User: How does the starting design, an 81-residue minibinder, sit on its target, the KH-like domain of the GTPase Der?

Target: QRIQSSVLNDLLLEASRLVPAPMVKGKRLRVYYMTQVKTNPPTFVVFCNDPELMHFSYQRFLINQLRENFDFTGTPIKILPRKRK

Starting binder: GAIDDMKFLIELYDKGLVDAQNLSHMAKNMAKMGVREEETKEEKLKLIEEFRKLVKKVGSEEAVKIIDPVLDEVEKEVKAQ

Reply: Its first two helices lie against the target's strands. Binder Phe8, Met26 and Met30 gather around target Phe47, while binder Asp4, Asp5 and Glu37 form salt bridges with target Arg82 or Arg84. Binder Asn22 and His25 meet a target helix at Ser5. All structures and outcomes here are computed predictions, with no binding measurements behind them.

User: With that as the baseline, true or false: D4Q, L17D and Q21D together strengthen predicted binding.

Reply: False; it gets far weaker, with no reliable pose. Binder Asp4 loses the charge that pairs with target Arg82, and loop residue Leu17, which rests on target Val37, turns acidic. Either could be costly.

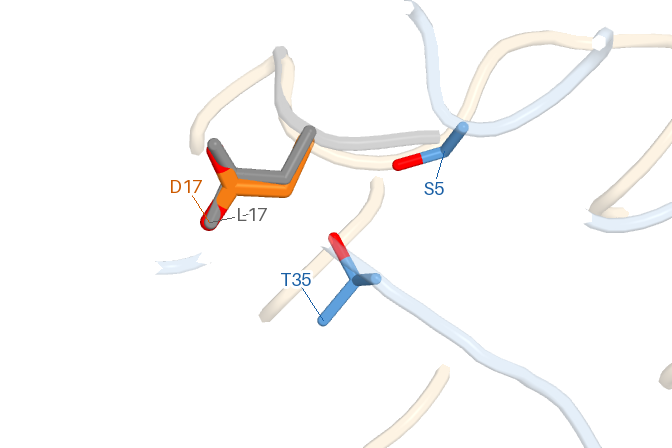
L17D near target Ser5 and Thr35 (blue), with the old binder overlaid on the new pose, the old side chain gray and the new orange. Here and below, any dashes link polar atoms that lie close in one sampled model; a bond that most other predictions lack is treated as absent in the text.

User: Do I3L and E38M hurt binding?

Reply: No, predicted binding is essentially unchanged. Neither position keeps steady contact with the target, before or after. The baseline stays.

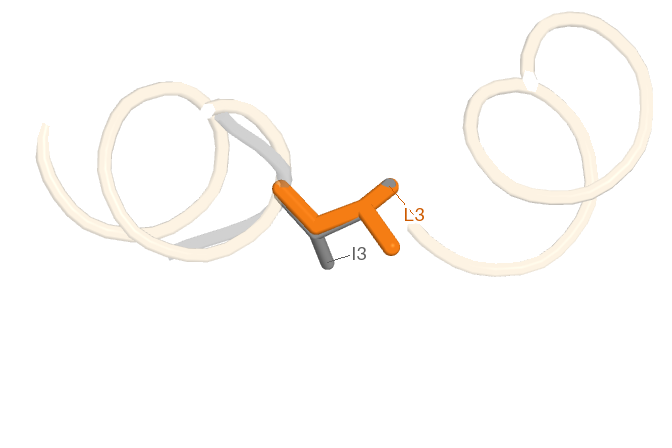
I3L, with no target residue close enough to draw.

User: What is the net effect of G1Q, N22H and M26S?

Reply: A large predicted loss, and the binder's placement becomes uncertain. In helix 2, binder Met26 nestles among target Ser5, Tyr33, Met34, Thr35 and Phe47, a space serine probably cannot fill. Replacing binder Asn22, which hydrogen-bonds to target Ser5, may also matter.

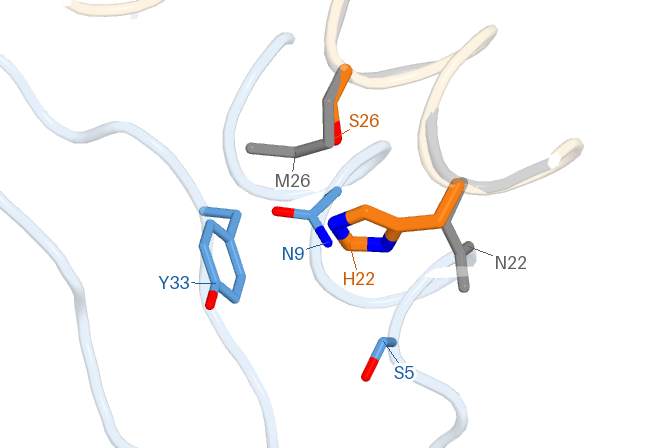
M26S and N22H, overlaid with the old binder, near target Ser5, Asn9 and Tyr33.

User: True or false: M26S with N29E strengthens binding.

Reply: False; modelled binding is much weaker, without a dependable pose. Binder Asn29 only grazes target Asn9 and Tyr33, so suspicion falls on the recurring M26S, though it is not isolated.

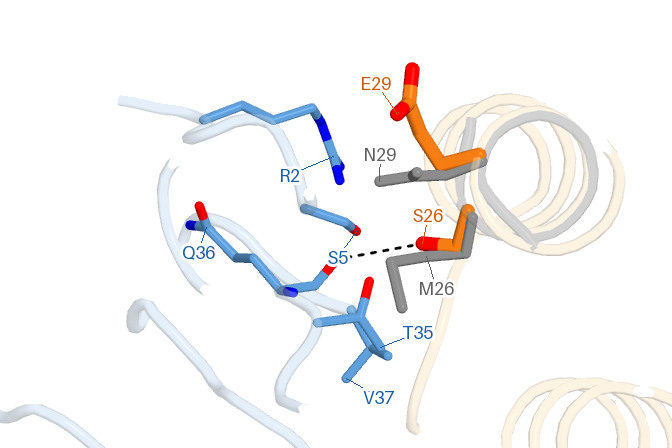
M26S and N29E in overlay, near target Ser5, Thr35 and Val37.

User: Do D5F, L17I and H25N hurt binding?

Reply: Yes, badly in the prediction, which settles on no pose. Phenylalanine cannot reproduce binder Asp5's hydrogen bond to target Tyr33 or its salt bridges, although the other mutations may contribute.

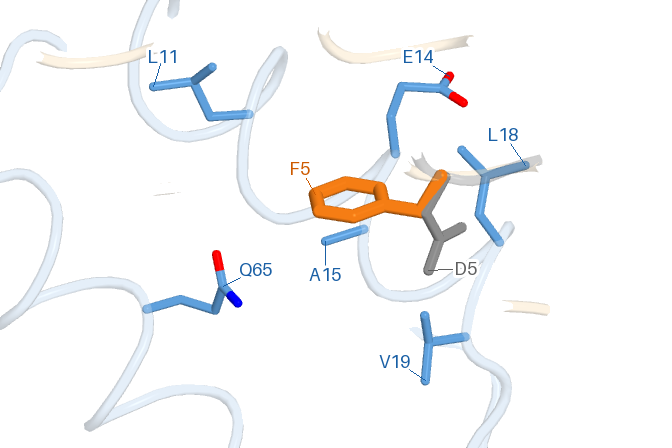
D5F in overlay, near target Leu11, Ala15 and Leu18.

User: What is the net effect of F8Y with H25Q?

Reply: A gain in predicted binding, making this the baseline. Binder Tyr8 lies against target Phe47 and Arg82, just as phenylalanine does. Where binder His25 simply touches target Ser5 and Ser6, Gln25 hydrogen-bonds to their backbone and to target Gln4, which binder Gln21 now also bonds. That network plausibly explains the gain, but tyrosine may share in it.

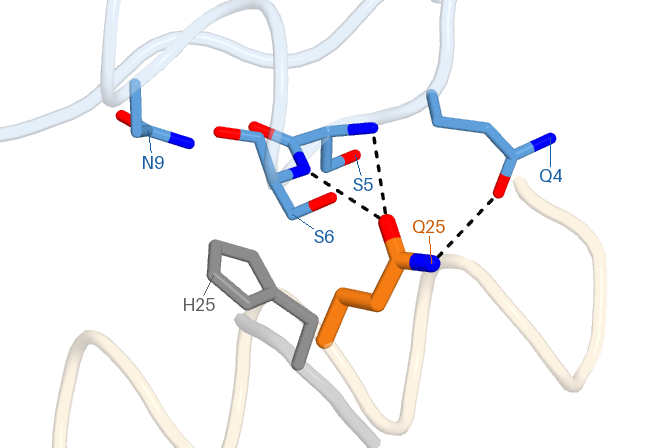
H25Q with target Gln4, Ser5, Ser6 and Asn9.

User: True or false: Q25H, M26Q and M30R strengthen binding.

Reply: False; expected binding falls sharply, leaving no trustworthy pose. Binder Gln25's amide goes, and two methionines covering target Tyr33 and Phe47 become polar or charged, probably a poor match for that aromatic patch.

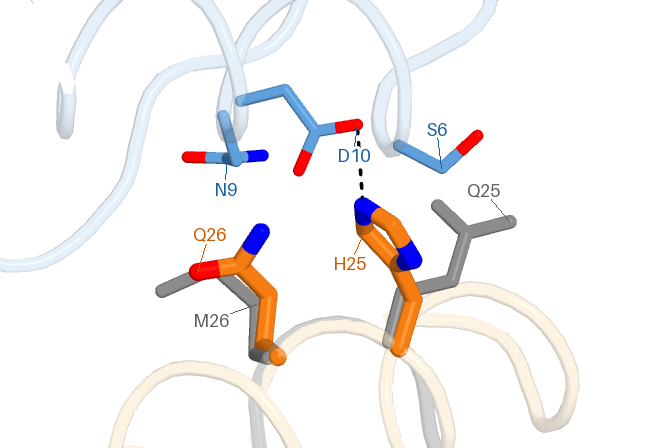
M26Q and Q25H in overlay, near target Ser6, Asn9 and Asp10.

User: Do A2G, I3L and N29K hurt binding?

Reply: No, they are predicted to help, and all carry forward. Binder Lys29 keeps asparagine's contact with target Asn9 and also reaches target Tyr33. Binder residues 2 to 5 take over from Gly1 in backbone hydrogen bonding to target Lys85, though binder Asp5 loses its salt bridges. Glycine's flexibility and lysine's reach could both contribute.

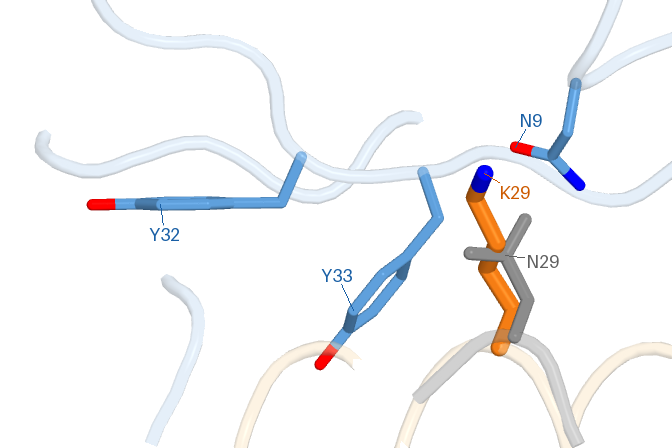
N29K with target Asn9, Tyr32 and Tyr33.

User: What is the net effect of D4Q and N22A on this baseline?

Reply: A large computed loss. Binder Gln4 still holds target Lys85 but lacks the salt bridge to target Arg82. Binder Ala22 loses asparagine's hydrogen bonds to target Ser5, and neighbouring Gln25 lets go of target Gln4 and Ser5. Two polar anchors appear to loosen at once.

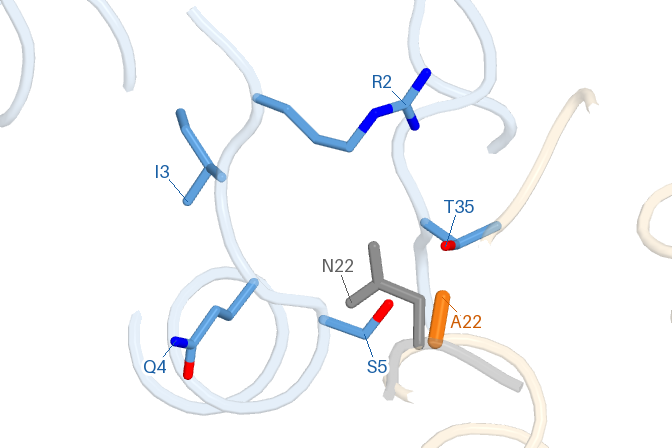
N22A with target Gln4, Ser5 and Thr35.

User: True or false: D5Y with K29S strengthens binding.

Reply: False; predicted binding is far weaker and the pose unresolved. Binder Asp5 and Lys29 both contact target Tyr33. Tyrosine may be too bulky at the first position, and serine too short at the second.

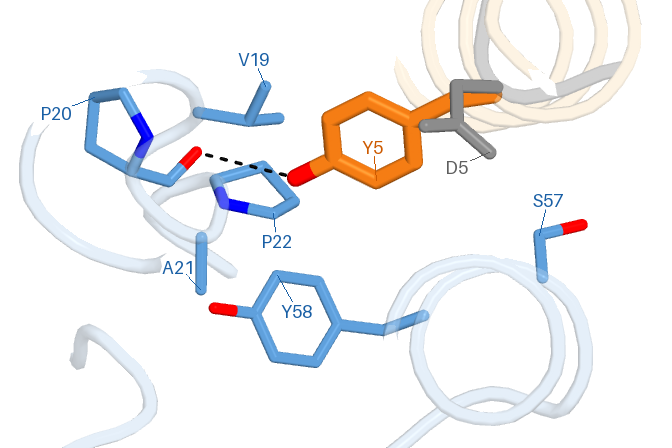
D5Y in overlay, near target Val19, Pro20 and Tyr58.

User: Do Q25N and V78I hurt binding?

Reply: Yes, modelled binding drops steeply. Binder Asn25 keeps the hydrogen bond to target Ser6's backbone but loses those to target Gln4 and Ser5. Position 78, in helix 4, makes no lasting contact either way, so the likelier cause is an amide one carbon too short.

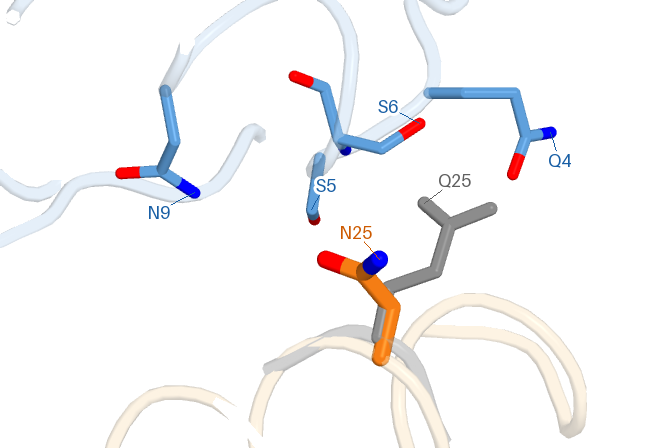
Q25N with target Gln4, Ser5, Ser6 and Asn9.

User: What is the net effect of D19W with E37H?

Reply: A heavy predicted loss, with no clear placement. Binder Glu37 gives up the charge that pairs with target Arg84, while loop residue Asp19, which just brushes target Arg2, becomes bulky. Removing acids near arginines may be the cost.

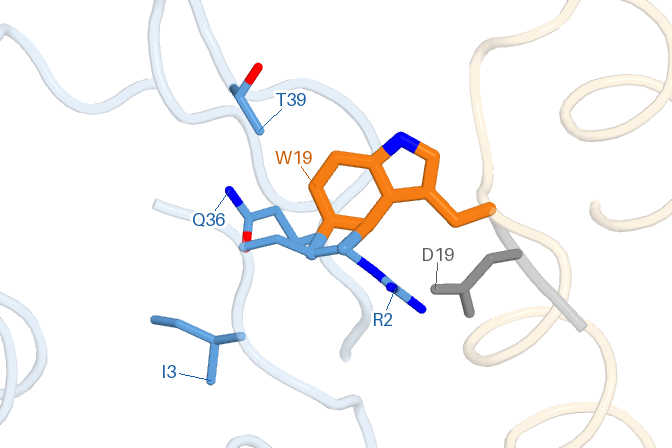
D19W with target Arg2, Ile3, Gln36 and Thr39.

User: True or false: Q25N with M30F strengthens binding.

Reply: False; computed binding is much weaker, and no convincing pose emerges. This round shortens binder Gln25 again, and a rigid ring may fit target Tyr33 and Phe47 less well than the binder's flexible Met30.

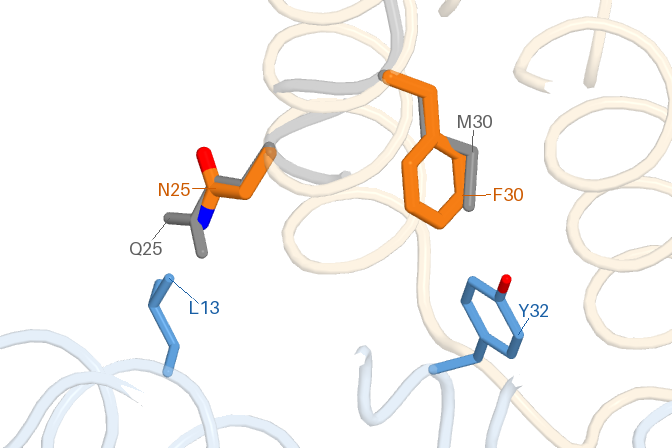
Q25N and M30F in overlay, near target Leu13 and Tyr32.

User: Do G1W and Y8D hurt binding?

Reply: Yes, severely in the prediction, with the pose left in doubt. Aspartate removes the ring that binder Tyr8 sets against target Phe47 and Arg82. Binder Gly1 only skims target Arg84 and Lys85, but tryptophan could crowd them.

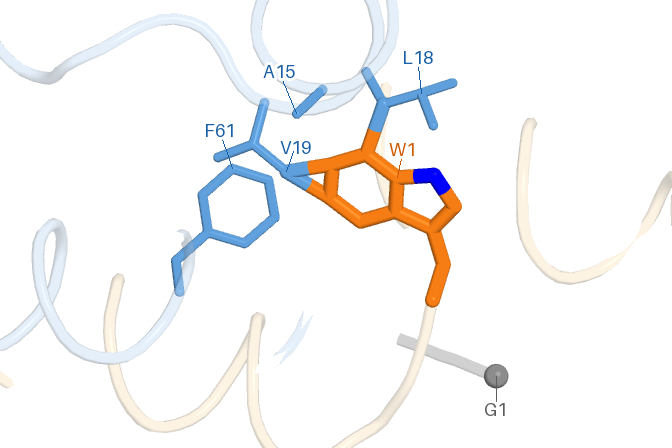
G1W in overlay, near target Ala15, Leu18 and Phe61.

User: What is the net effect of M33V with E38M?

Reply: A slight predicted gain, enough to become the baseline. Binder Val33 keeps methionine's contact with target Tyr33 but not Tyr32, and binder Gly1 gains a backbone hydrogen bond to target Arg84. Loop position 38 still has no steady partner. The contacts do not clearly explain the gain.

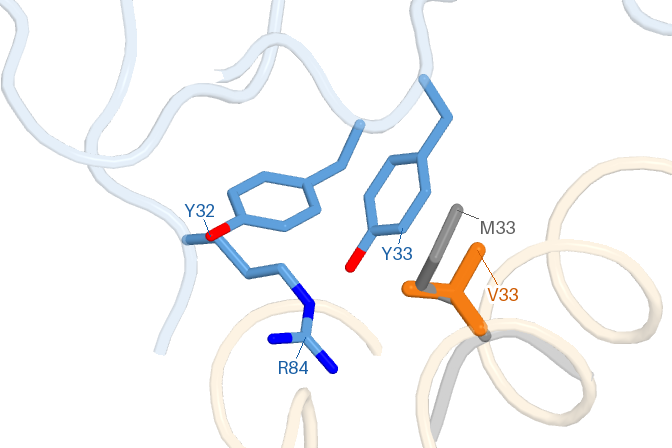
M33V with target Tyr32, Tyr33 and Arg84.

User: True or false: D5M with N22T strengthens binding.

Reply: False; expected binding is far weaker, with no firm pose. Methionine cannot replace the hydrogen-bonding carboxylate of binder Asp5, and threonine may not reach target Ser5 as binder Asn22 does.

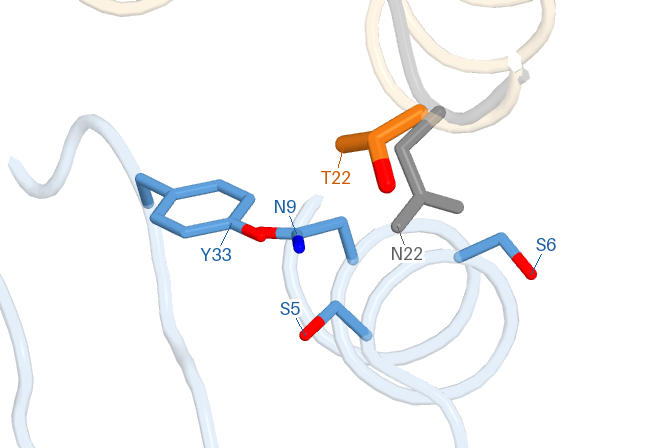
N22T in overlay, near target Ser5, Ser6, Asn9 and Tyr33.

User: Do G1D and D5T hurt binding?

Reply: Yes, predicted binding suffers greatly and the placement is unreliable. Binder Gly1 and Asp5 help hold the target's tail at Arg84 and Lys85. A new terminal side chain or a branched threonine in helix 1 might disturb that fit.

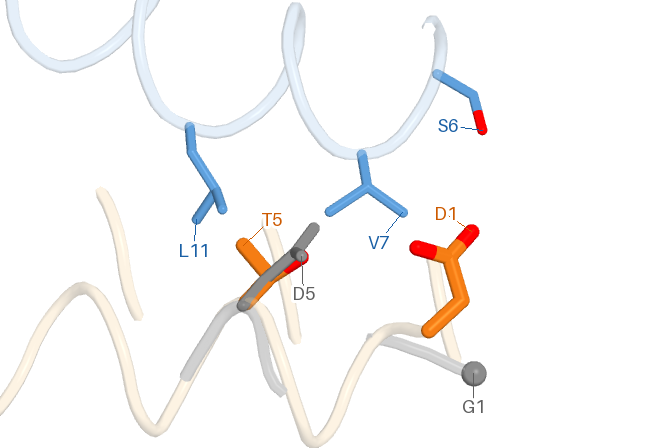
D5T and G1D in overlay, near target Ser6, Val7 and Leu11.

User: What is the net effect of L3D with L17W?

Reply: Essentially none on modelled binding, so the baseline stays. Binder Asp3 keeps the backbone bond to target Lys85, and binder Trp17 still meets target Arg2 and Val37, though binder Gly1 loses its bond to target Arg84. Both mutated positions hydrogen-bond through their backbone, which may explain the tolerance.

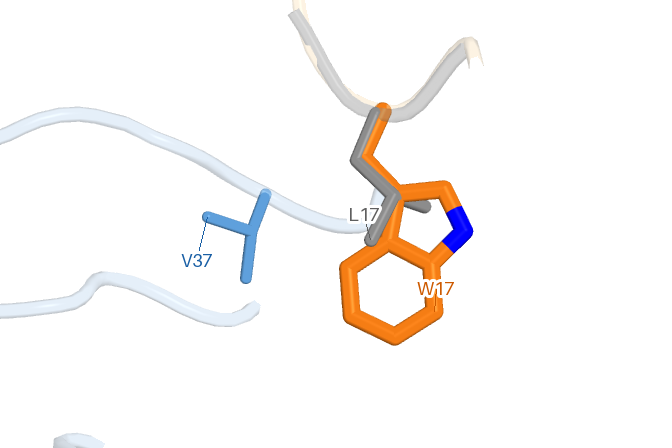
L17W with target Val37.

User: Which design ranks best overall?

Reply: The one carrying A2G, I3L, F8Y, H25Q, N29K, M33V and E38M. It is predicted to bind far better than the start, with a confidently modelled interface.

Final binder: GGLDDMKYLIELYDKGLVDAQNLSQMAKKMAKVGVREMETKEEKLKLIEEFRKLVKKVGSEEAVKIIDPVLDEVEKEVKAQ

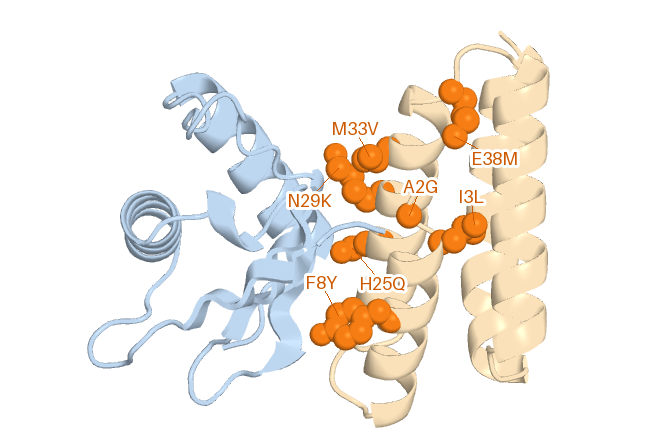
The final complex, target pale blue and binder pale orange, with side chains that differ from the start as orange spheres.

User: What does this target want from a binder?

Reply: The predictions favor a hydrophobic centre with polar anchors on either side. In the centre, binder Tyr8, Met26, Met30 and Val33, along with Lys29's long chain, cover target Tyr33 and Phe47, while binder Leu12 and Leu17 cover target Val37.

On one side, the amides of binder Gln21, Asn22 and Gln25 hydrogen-bond to the target from Gln4 to Ser6, and length appears to matter at position 25. On the other, acidic binder Asp4 and Glu37 pair with target Arg82 and Arg84, binder Asp5 bonds to target Tyr33, and the binder's N-terminal backbone holds target Lys85.

The predictions disfavor polar residues at binder position 26, a shorter amide at 25, an acid at 8, and replacing Asp4, Asp5, Asn22 or Glu37, while positions 3 and 38 look permissive. Since every round combines mutations, these individual preferences remain inferences.